User: The target is a DUF3990 domain-containing protein from Pseudomonadota.

Target sequence: MWELYKRHSSFVLGFHGCTKEVGEQILSGSSSLKSSANDYDWLGPGIYFWENSPERAFQFASEAVVRDPRTTKGSIKEPFVVGAIIDLGLCFNLLDSGALSEMKVAHGIFSDALVASGAKSPQNVSGPDRRARYLDCAVIKTMQKLRDDQGVPPYDTLRGAFWEGQELYPGAGFSEKGHVQIAVVNPRSILGYFRPIA

Starting nanobody, numbered sequentially: QVQLVESGGGLVQPGGSLRLSCAASGFFFRIKETGWYRQAPGKQRELVARFSSDGSTSYADSVKGRFTISGDNAKNTVYLQMNSLKPEDTAVYYCNAEVTYRFFPGALFEYWGQGTQVTVSS

Modelled complex:
Amino acid sequence: MWELYKRHSSFVLGFHGCTKEVGEQILSGSSSLKSSANDYDWLGPGIYFWENSPERAFQFASEAVVRDPRTTKGSIKEPFVVGAIIDLGLCFNLLDSGALSEMKVAHGIFSDALVASGAKSPQNVSGPDRRARYLDCAVIKTMQKLRDDQGVPPYDTLRGAFWEGQELYPGAGFSEKGHVQIAVVNPRSILGYFRPIA
Amino acid sequence: QVQLVESGGGLVQPGGSLRLSCAASGFFFRIKETGWYRQAPGKQRELVARFSSDGSTSYADSVKGRFTISGDNAKNTVYLQMNSLKPEDTAVYYCNAEVTYRFFPGALFEYWGQGTQVTVSS
Repeated sequence: MWELYKRHSSFVLGFHGCTKEVGEQILSGSSSLKSSANDYDWLGPGIYFWENSPERAFQFASEAVVRDPRTTKGSIKEPFVVGAIIDLGLCFNLLDSGALSEMKVAHGIFSDALVASGAKSPQNVSGPDRRARYLDCAVIKTMQKLRDDQGVPPYDTLRGAFWEGQELYPGAGFSEKGHVQIAVVNPRSILGYFRPIA
Repeated sequence: QVQLVESGGGLVQPGGSLRLSCAASGFFFRIKETGWYRQAPGKQRELVARFSSDGSTSYADSVKGRFTISGDNAKNTVYLQMNSLKPEDTAVYYCNAEVTYRFFPGALFEYWGQGTQVTVSS
């Protein structure tokens, strides 16, 4: 089954929105980006980036500062973008029909387990664009656990294209905040960080 | 997620015959073992016949020589041909399958059908 083509032959650029304080620490080498492990993460646990989109990363960082503008010391936060060079390696790429098929099987297995236990299914919630993805996160974790239990190599990264926000214009097949996300599971896949040139 | 749907049950006179079918549906699965169980009122569910993907079969002693299990891999369907039926064969017959999925071939998953009633009486 096309396994040879799950390994990517080139590096990609990922962009992470954060505060200037955090970004400068990462660029100086005094800190590293941390894995997200929220049960509503869009691609499961991992270190998150926008592929080839410093613009979207900056928008995210700017929105975060608007919501929470001050540090614990009282200074004003500044939005910032860190670039990363990512070797995708073995990638669960949701733009590929093979990965979509694997996701569908994982969902079926997850659903069977819920029925057997009497537990309710988690739901993707937070608006029509489903900004909190409890269902998808749980299904991805199920896929990862099934691979681990069988000793199958874990994916180094996950990748997906996402609809976010409203239609770009009435009737559009594109969204206001459409993007490609990368979740890095294997931290060795991050070859380095860099300061994007604006 | 695999669904098993039984058919072919009904009312039949002693000495008669019925053929049960169990169709499996789902995505990216293969049947490794499949079989028929039955449960009469007030009794435990018991194995009737099993069919393995390697072609081997086994039968409960009470049905040997009268029942035949067979499969059609192209249709993901298993059959139970029941001949020389007796009142003691009256039960709900359940299809069972152990499957693997394409992406997780080392794991086995078990599924049951909803059952089909077989009644043998005058």

Model: All structures and outcomes here come from a prediction model and may not reflect real binding.

User: The first step puts lysine in place of Arg102, tryptophan in place of Phe103 and aspartate in place of Ala107, all in the nanobody's CDR3. What happens?

Model: Arg102 touches the target's Met1, Phe103 its Ser101, Glu102 and Val105, and Ala107 its Gln150. Predicted affinity falls sharply, and no reliable pose emerges. Added bulk or negative charge may fit poorly. The starting design remains the reference.

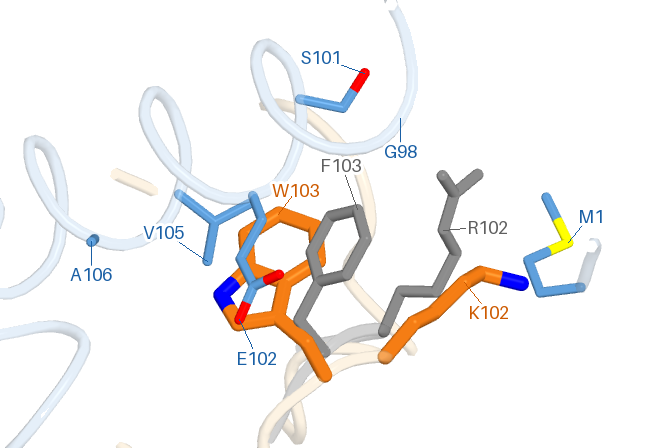
Trp103 and Lys102 near target Met1, Glu102 and Val105, with old side chains gray, new ones orange and target residues blue. Here and below, any dashes link polar atoms that lie close in one sampled model; only those that persist from model to model count as bonds in the text.

User: What about isoleucine in place of Phe103, leucine in place of Phe104 and aspartate in place of Gly106?

Model: Phe104 lies against the target's Val105, Ile109, Leu146 and Arg147, and Gly106's backbone hydrogen-bonds to its Gln150. The variant scores far below the reference, with its placement uncertain. Smaller side chains may cover this hydrophobic patch less well than two rings.

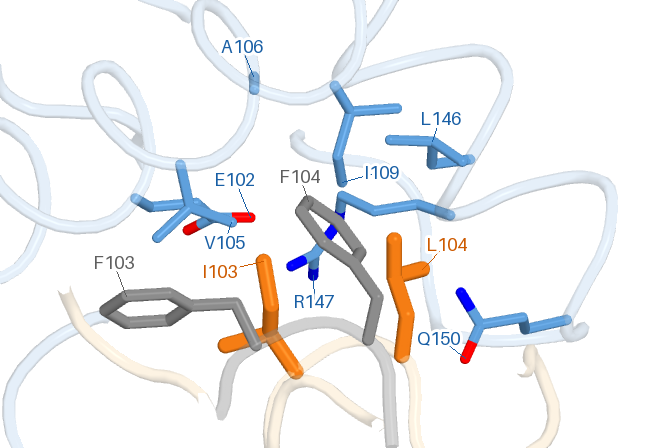
Ile103 and Leu104 near target Val105, Ile109 and Leu146.

User: Valine in place of Phe28 in CDR1, with phenylalanine in place of Tyr111 in CDR3?

Model: Phe28 meets the target's Ser101 and Val105, while Tyr111 hydrogen-bonds to its Asp112. By the model, this design is much less likely to bind and has no dependable pose. Valine has less reach, and phenylalanine lacks tyrosine's hydroxyl; either could matter.

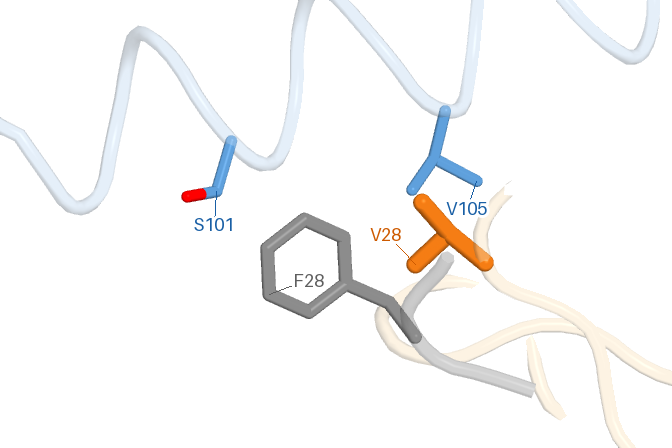
Val28 with target Ser101 and Val105.

User: Phenylalanine in place of Tyr101, tyrosine in place of Arg102 and glutamine in place of Phe109?

Model: In CDR3, Tyr101 covers the target's Val105 and Ile109, and Phe109 also rests on Ile109. The result is far inferior by the score, without a convincing complex. Polar glutamine is plausibly a poor partner for isoleucine.

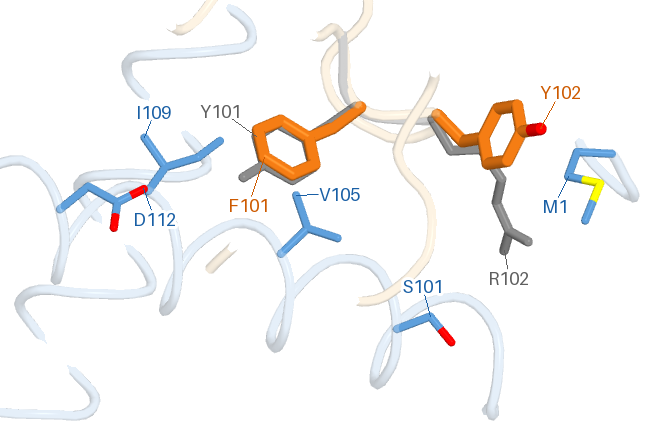
Phe101 and Tyr102 near target Met1, Val105 and Ile109.

User: Glycine in place of Phe104 and arginine in place of Tyr111?

Model: These remove the ring between the target's Val105 and Leu146 and the partner of its Asp112. The pair comes out far behind in the prediction, its position unresolved. Arginine could pair with aspartate, but glycine probably leaves a hydrophobic gap.

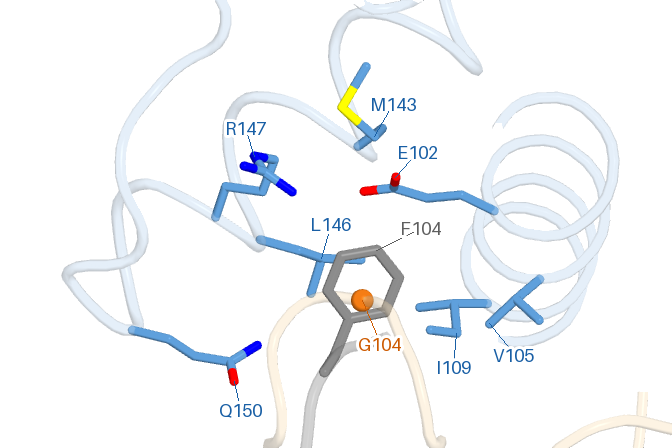
Gly104 near target Val105, Ile109 and Leu146.

User: Leucine in place of Tyr101 and valine in place of Arg102?

Model: The old residues touch the target's Val105 and Ile109, and its Met1, respectively. Predicted affinity drops steeply, and the model cannot place the nanobody reliably. Hydrophobicity alone may not substitute for tyrosine's shape.

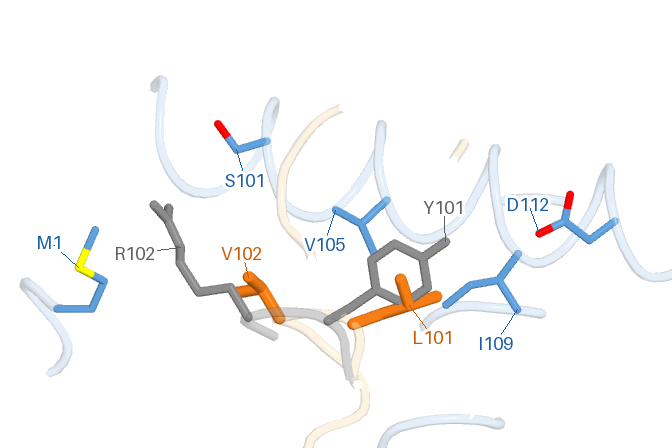
Leu101 and Val102 near target Met1, Val105 and Ile109.

User: Phenylalanine in place of Tyr101, asparagine in place of Phe103 and aspartate in place of Gly106?

Model: Both original rings touch the target's Val105, and the glycine bonds to its Gln150. This scores far below the reference, with no settled pose. Asparagine may cover valine poorly, or the loop may need glycine's flexibility.

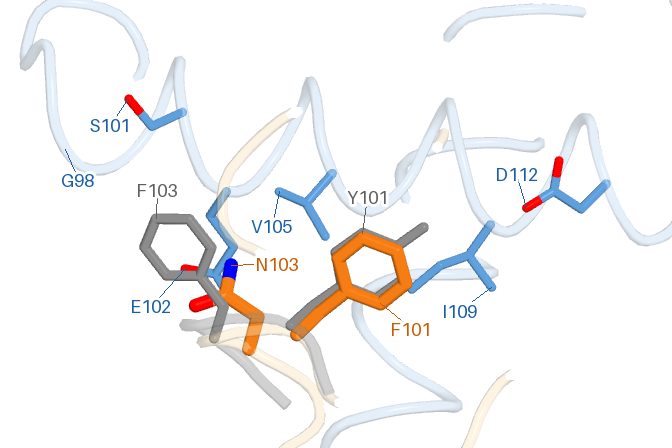
Asn103 and Phe101 near target Glu102, Val105 and Ile109.

User: Tyrosine in place of Phe27 in CDR1, and leucine in place of Ala107?

Model: Phe27 rests on the target's Lys104, and Ala107 reaches only its Gln150. Predicted affinity rises, making this the reference. Tyr27 keeps the lysine contact, while Leu107 spans the target's Leu146, Asp149 and Gln150. That glutamine also gains a hydrogen bond to the nanobody's Phe103 backbone and contact with its Phe104. Leucine's longer reach is a likely reason, though neither replacement is tested alone.

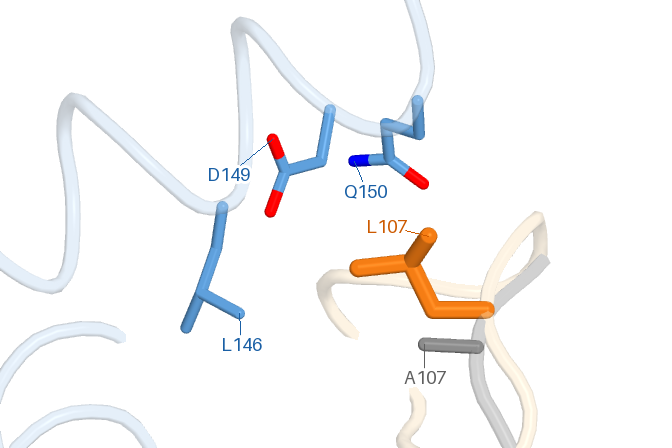
Leu107 with target Leu146, Asp149 and Gln150.

User: Tryptophan in place of Phe104, tyrosine in place of Phe109 and histidine in place of Tyr111?

Model: Both phenylalanines now touch the target's Ile109 and Leu146, and Tyr111 still bonds to its Asp112. The variant falls far behind in the prediction and lacks a trustworthy pose. All three stay aromatic, so ring size and polarity seem to matter.

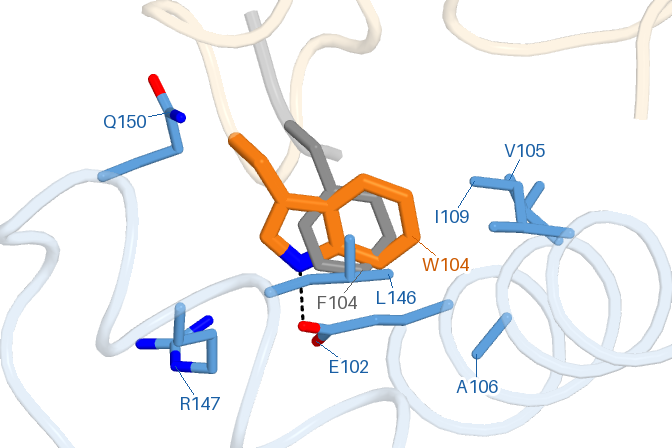
Trp104 with target Val105, Ile109 and Leu146.

User: Leucine in place of Phe103, leucine in place of Phe104 and asparagine in place of Pro105?

Model: The rings share the target's Glu102 and Val105, while Pro105 only grazes its Gln150. Binding becomes much less likely, by the model, and the pose is uncertain. Losing the rings may thin the packing, and losing proline may loosen the loop.

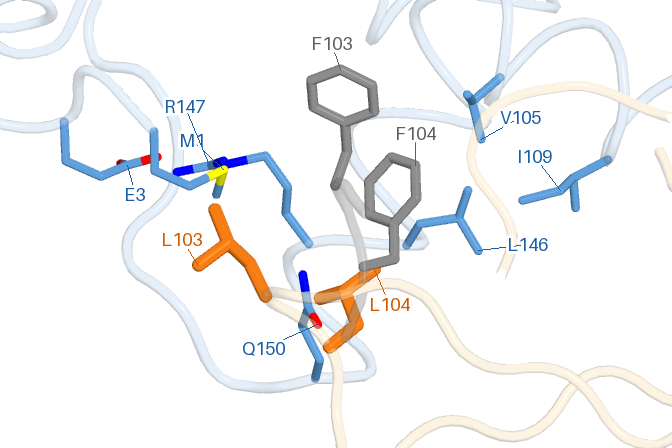
Leu103 and Leu104 near target Val105, Ile109 and Leu146.

User: Asparagine in place of Phe103 and asparagine in place of Leu107?

Model: Phe103 covers the target's Val105, and Leu107 its Leu146. This scores far below the reference, with no clear placement. Small amides probably shield these nonpolar side chains poorly.

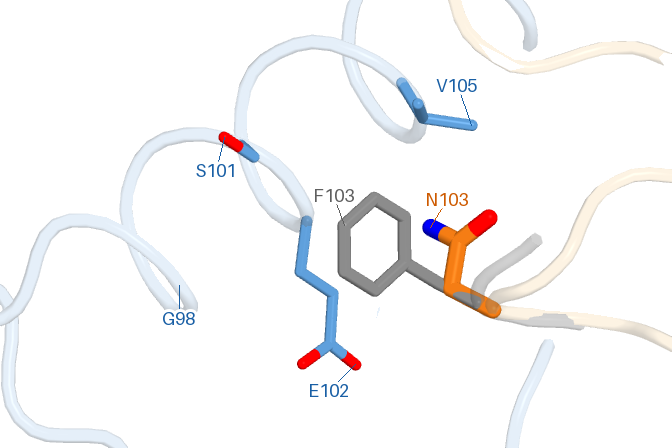
Asn103 near target Ser101, Glu102 and Val105.

User: Phenylalanine in place of Tyr101, lysine in place of Arg102 and leucine in place of Phe104?

Model: Tyr101 and Phe104 share the target's Val105 and Ile109, and Arg102 touches its Met1. Conservative as they look, the replacements are far inferior by the score and give no reliable pose. The fit may depend on exact shape.

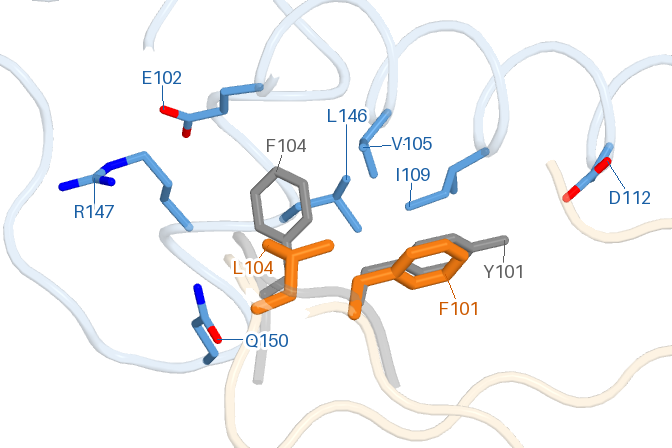
Leu104 and Phe101 near target Val105, Ile109 and Leu146.

User: Serine in place of Phe28, arginine in place of Phe104 and valine in place of Leu107?

Model: Phe28 touches the target's Val105, and the other two its Leu146 and Gln150. Predicted affinity plunges, leaving the pose in doubt. Two side chains shrink, and arginine may bring charge onto a hydrophobic patch near the target's Arg147.

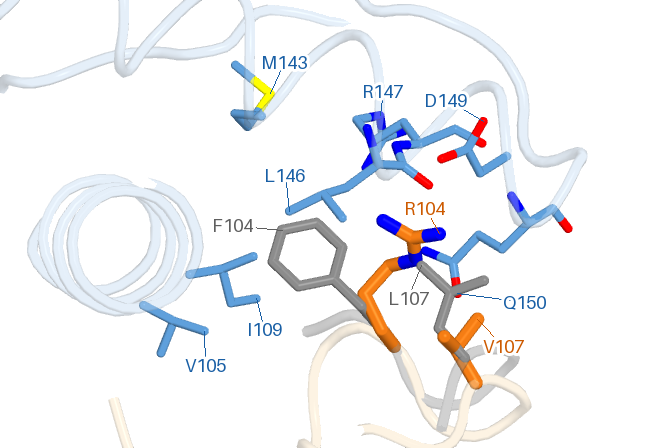
Arg104 and Val107 near target Leu146, Arg147 and Gln150.

User: Leucine in place of Phe28, with asparagine in place of Ser52 and glutamate in place of Ser56 in CDR2?

Model: Phe28 touches the target's Ser101 and Val105; neither CDR2 serine makes lasting contact. This design comes out ahead in the prediction and becomes the reference. Leu28 keeps only Val105, while the nanobody's Tyr27 gains contact with Val105 and a hydrogen bond to Ser101. Leucine may make room for the tyrosine. Asn52 and Glu56 make no lasting contact either, so their contribution is unexplained.

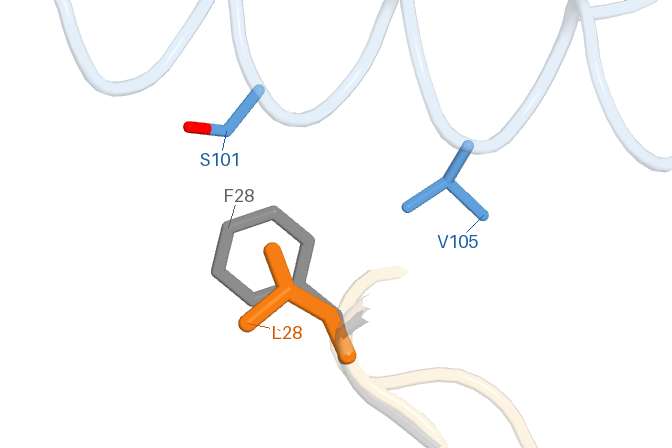
Leu28 with target Ser101 and Val105.

User: Isoleucine in place of Leu28 and isoleucine in place of Tyr101?

Model: Both old residues touch the target's Val105, and Tyr101 also its Ile109. The variant scores far below the reference. Both positions lose Val105, and the nanobody's Tyr27 loses its bond to Ser101, although its Phe104 gains the target's Ala106. Isoleucine, branching near the backbone, may reach the valine poorly.

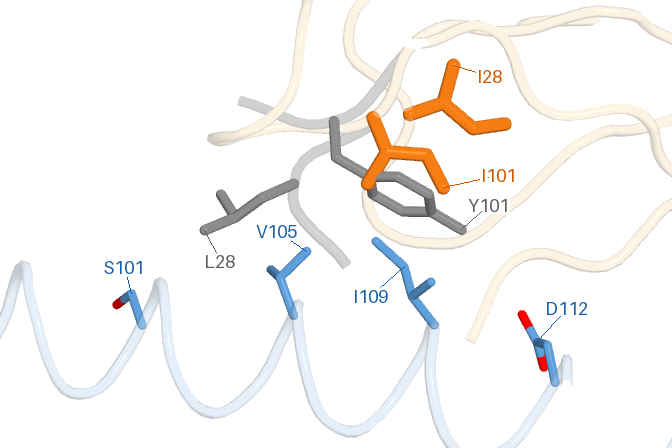
Ile28 and Ile101 with target Ser101, Val105 and Ile109.

User: Which design is best overall?

Model: The reference carrying Tyr27, Leu28, Asn52, Glu56 and Leu107 scores far above the start, with a confidently predicted interface.

Final sequence: QVQLVESGGGLVQPGGSLRLSCAASGYLFRIKETGWYRQAPGKQRELVARFNSDGETSYADSVKGRFTISGDNAKNTVYLQMNSLKPEDTAVYYCNAEVTYRFFPGLLFEYWGQGTQVTVSS

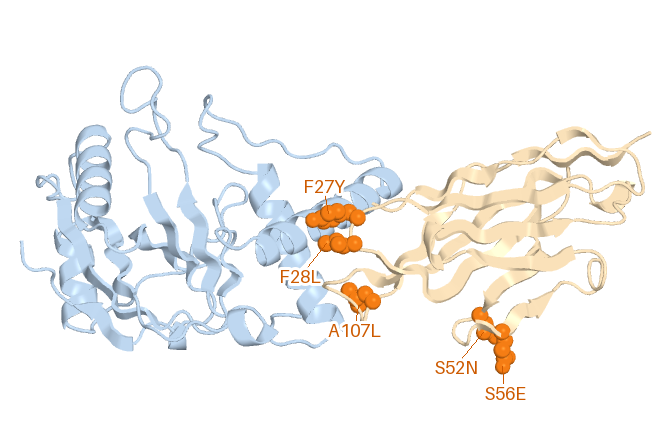
The final complex, with the target pale blue, the nanobody pale orange and changed side chains as orange spheres.

User: What does this target want from a binder?

Model: The predictions favor hydrophobic cover over its helical Val105, Ile109 and Leu146, supplied by the nanobody's Tyr101, Phe103, Phe104 and Phe109, with leucines at 28 and 107. Around that patch they favor hydrogen bonds from the nanobody's Tyr27 to target Ser101, Tyr111 to target Asp112, and the backbones of Phe103 and Gly106 to target Gln150.

They disfavor shrinking, enlarging or adding polarity to the CDR3 rings, replacing Gly106 with aspartate, and putting valine, isoleucine or serine at 28. Every step combines replacements, so these individual preferences remain inferences.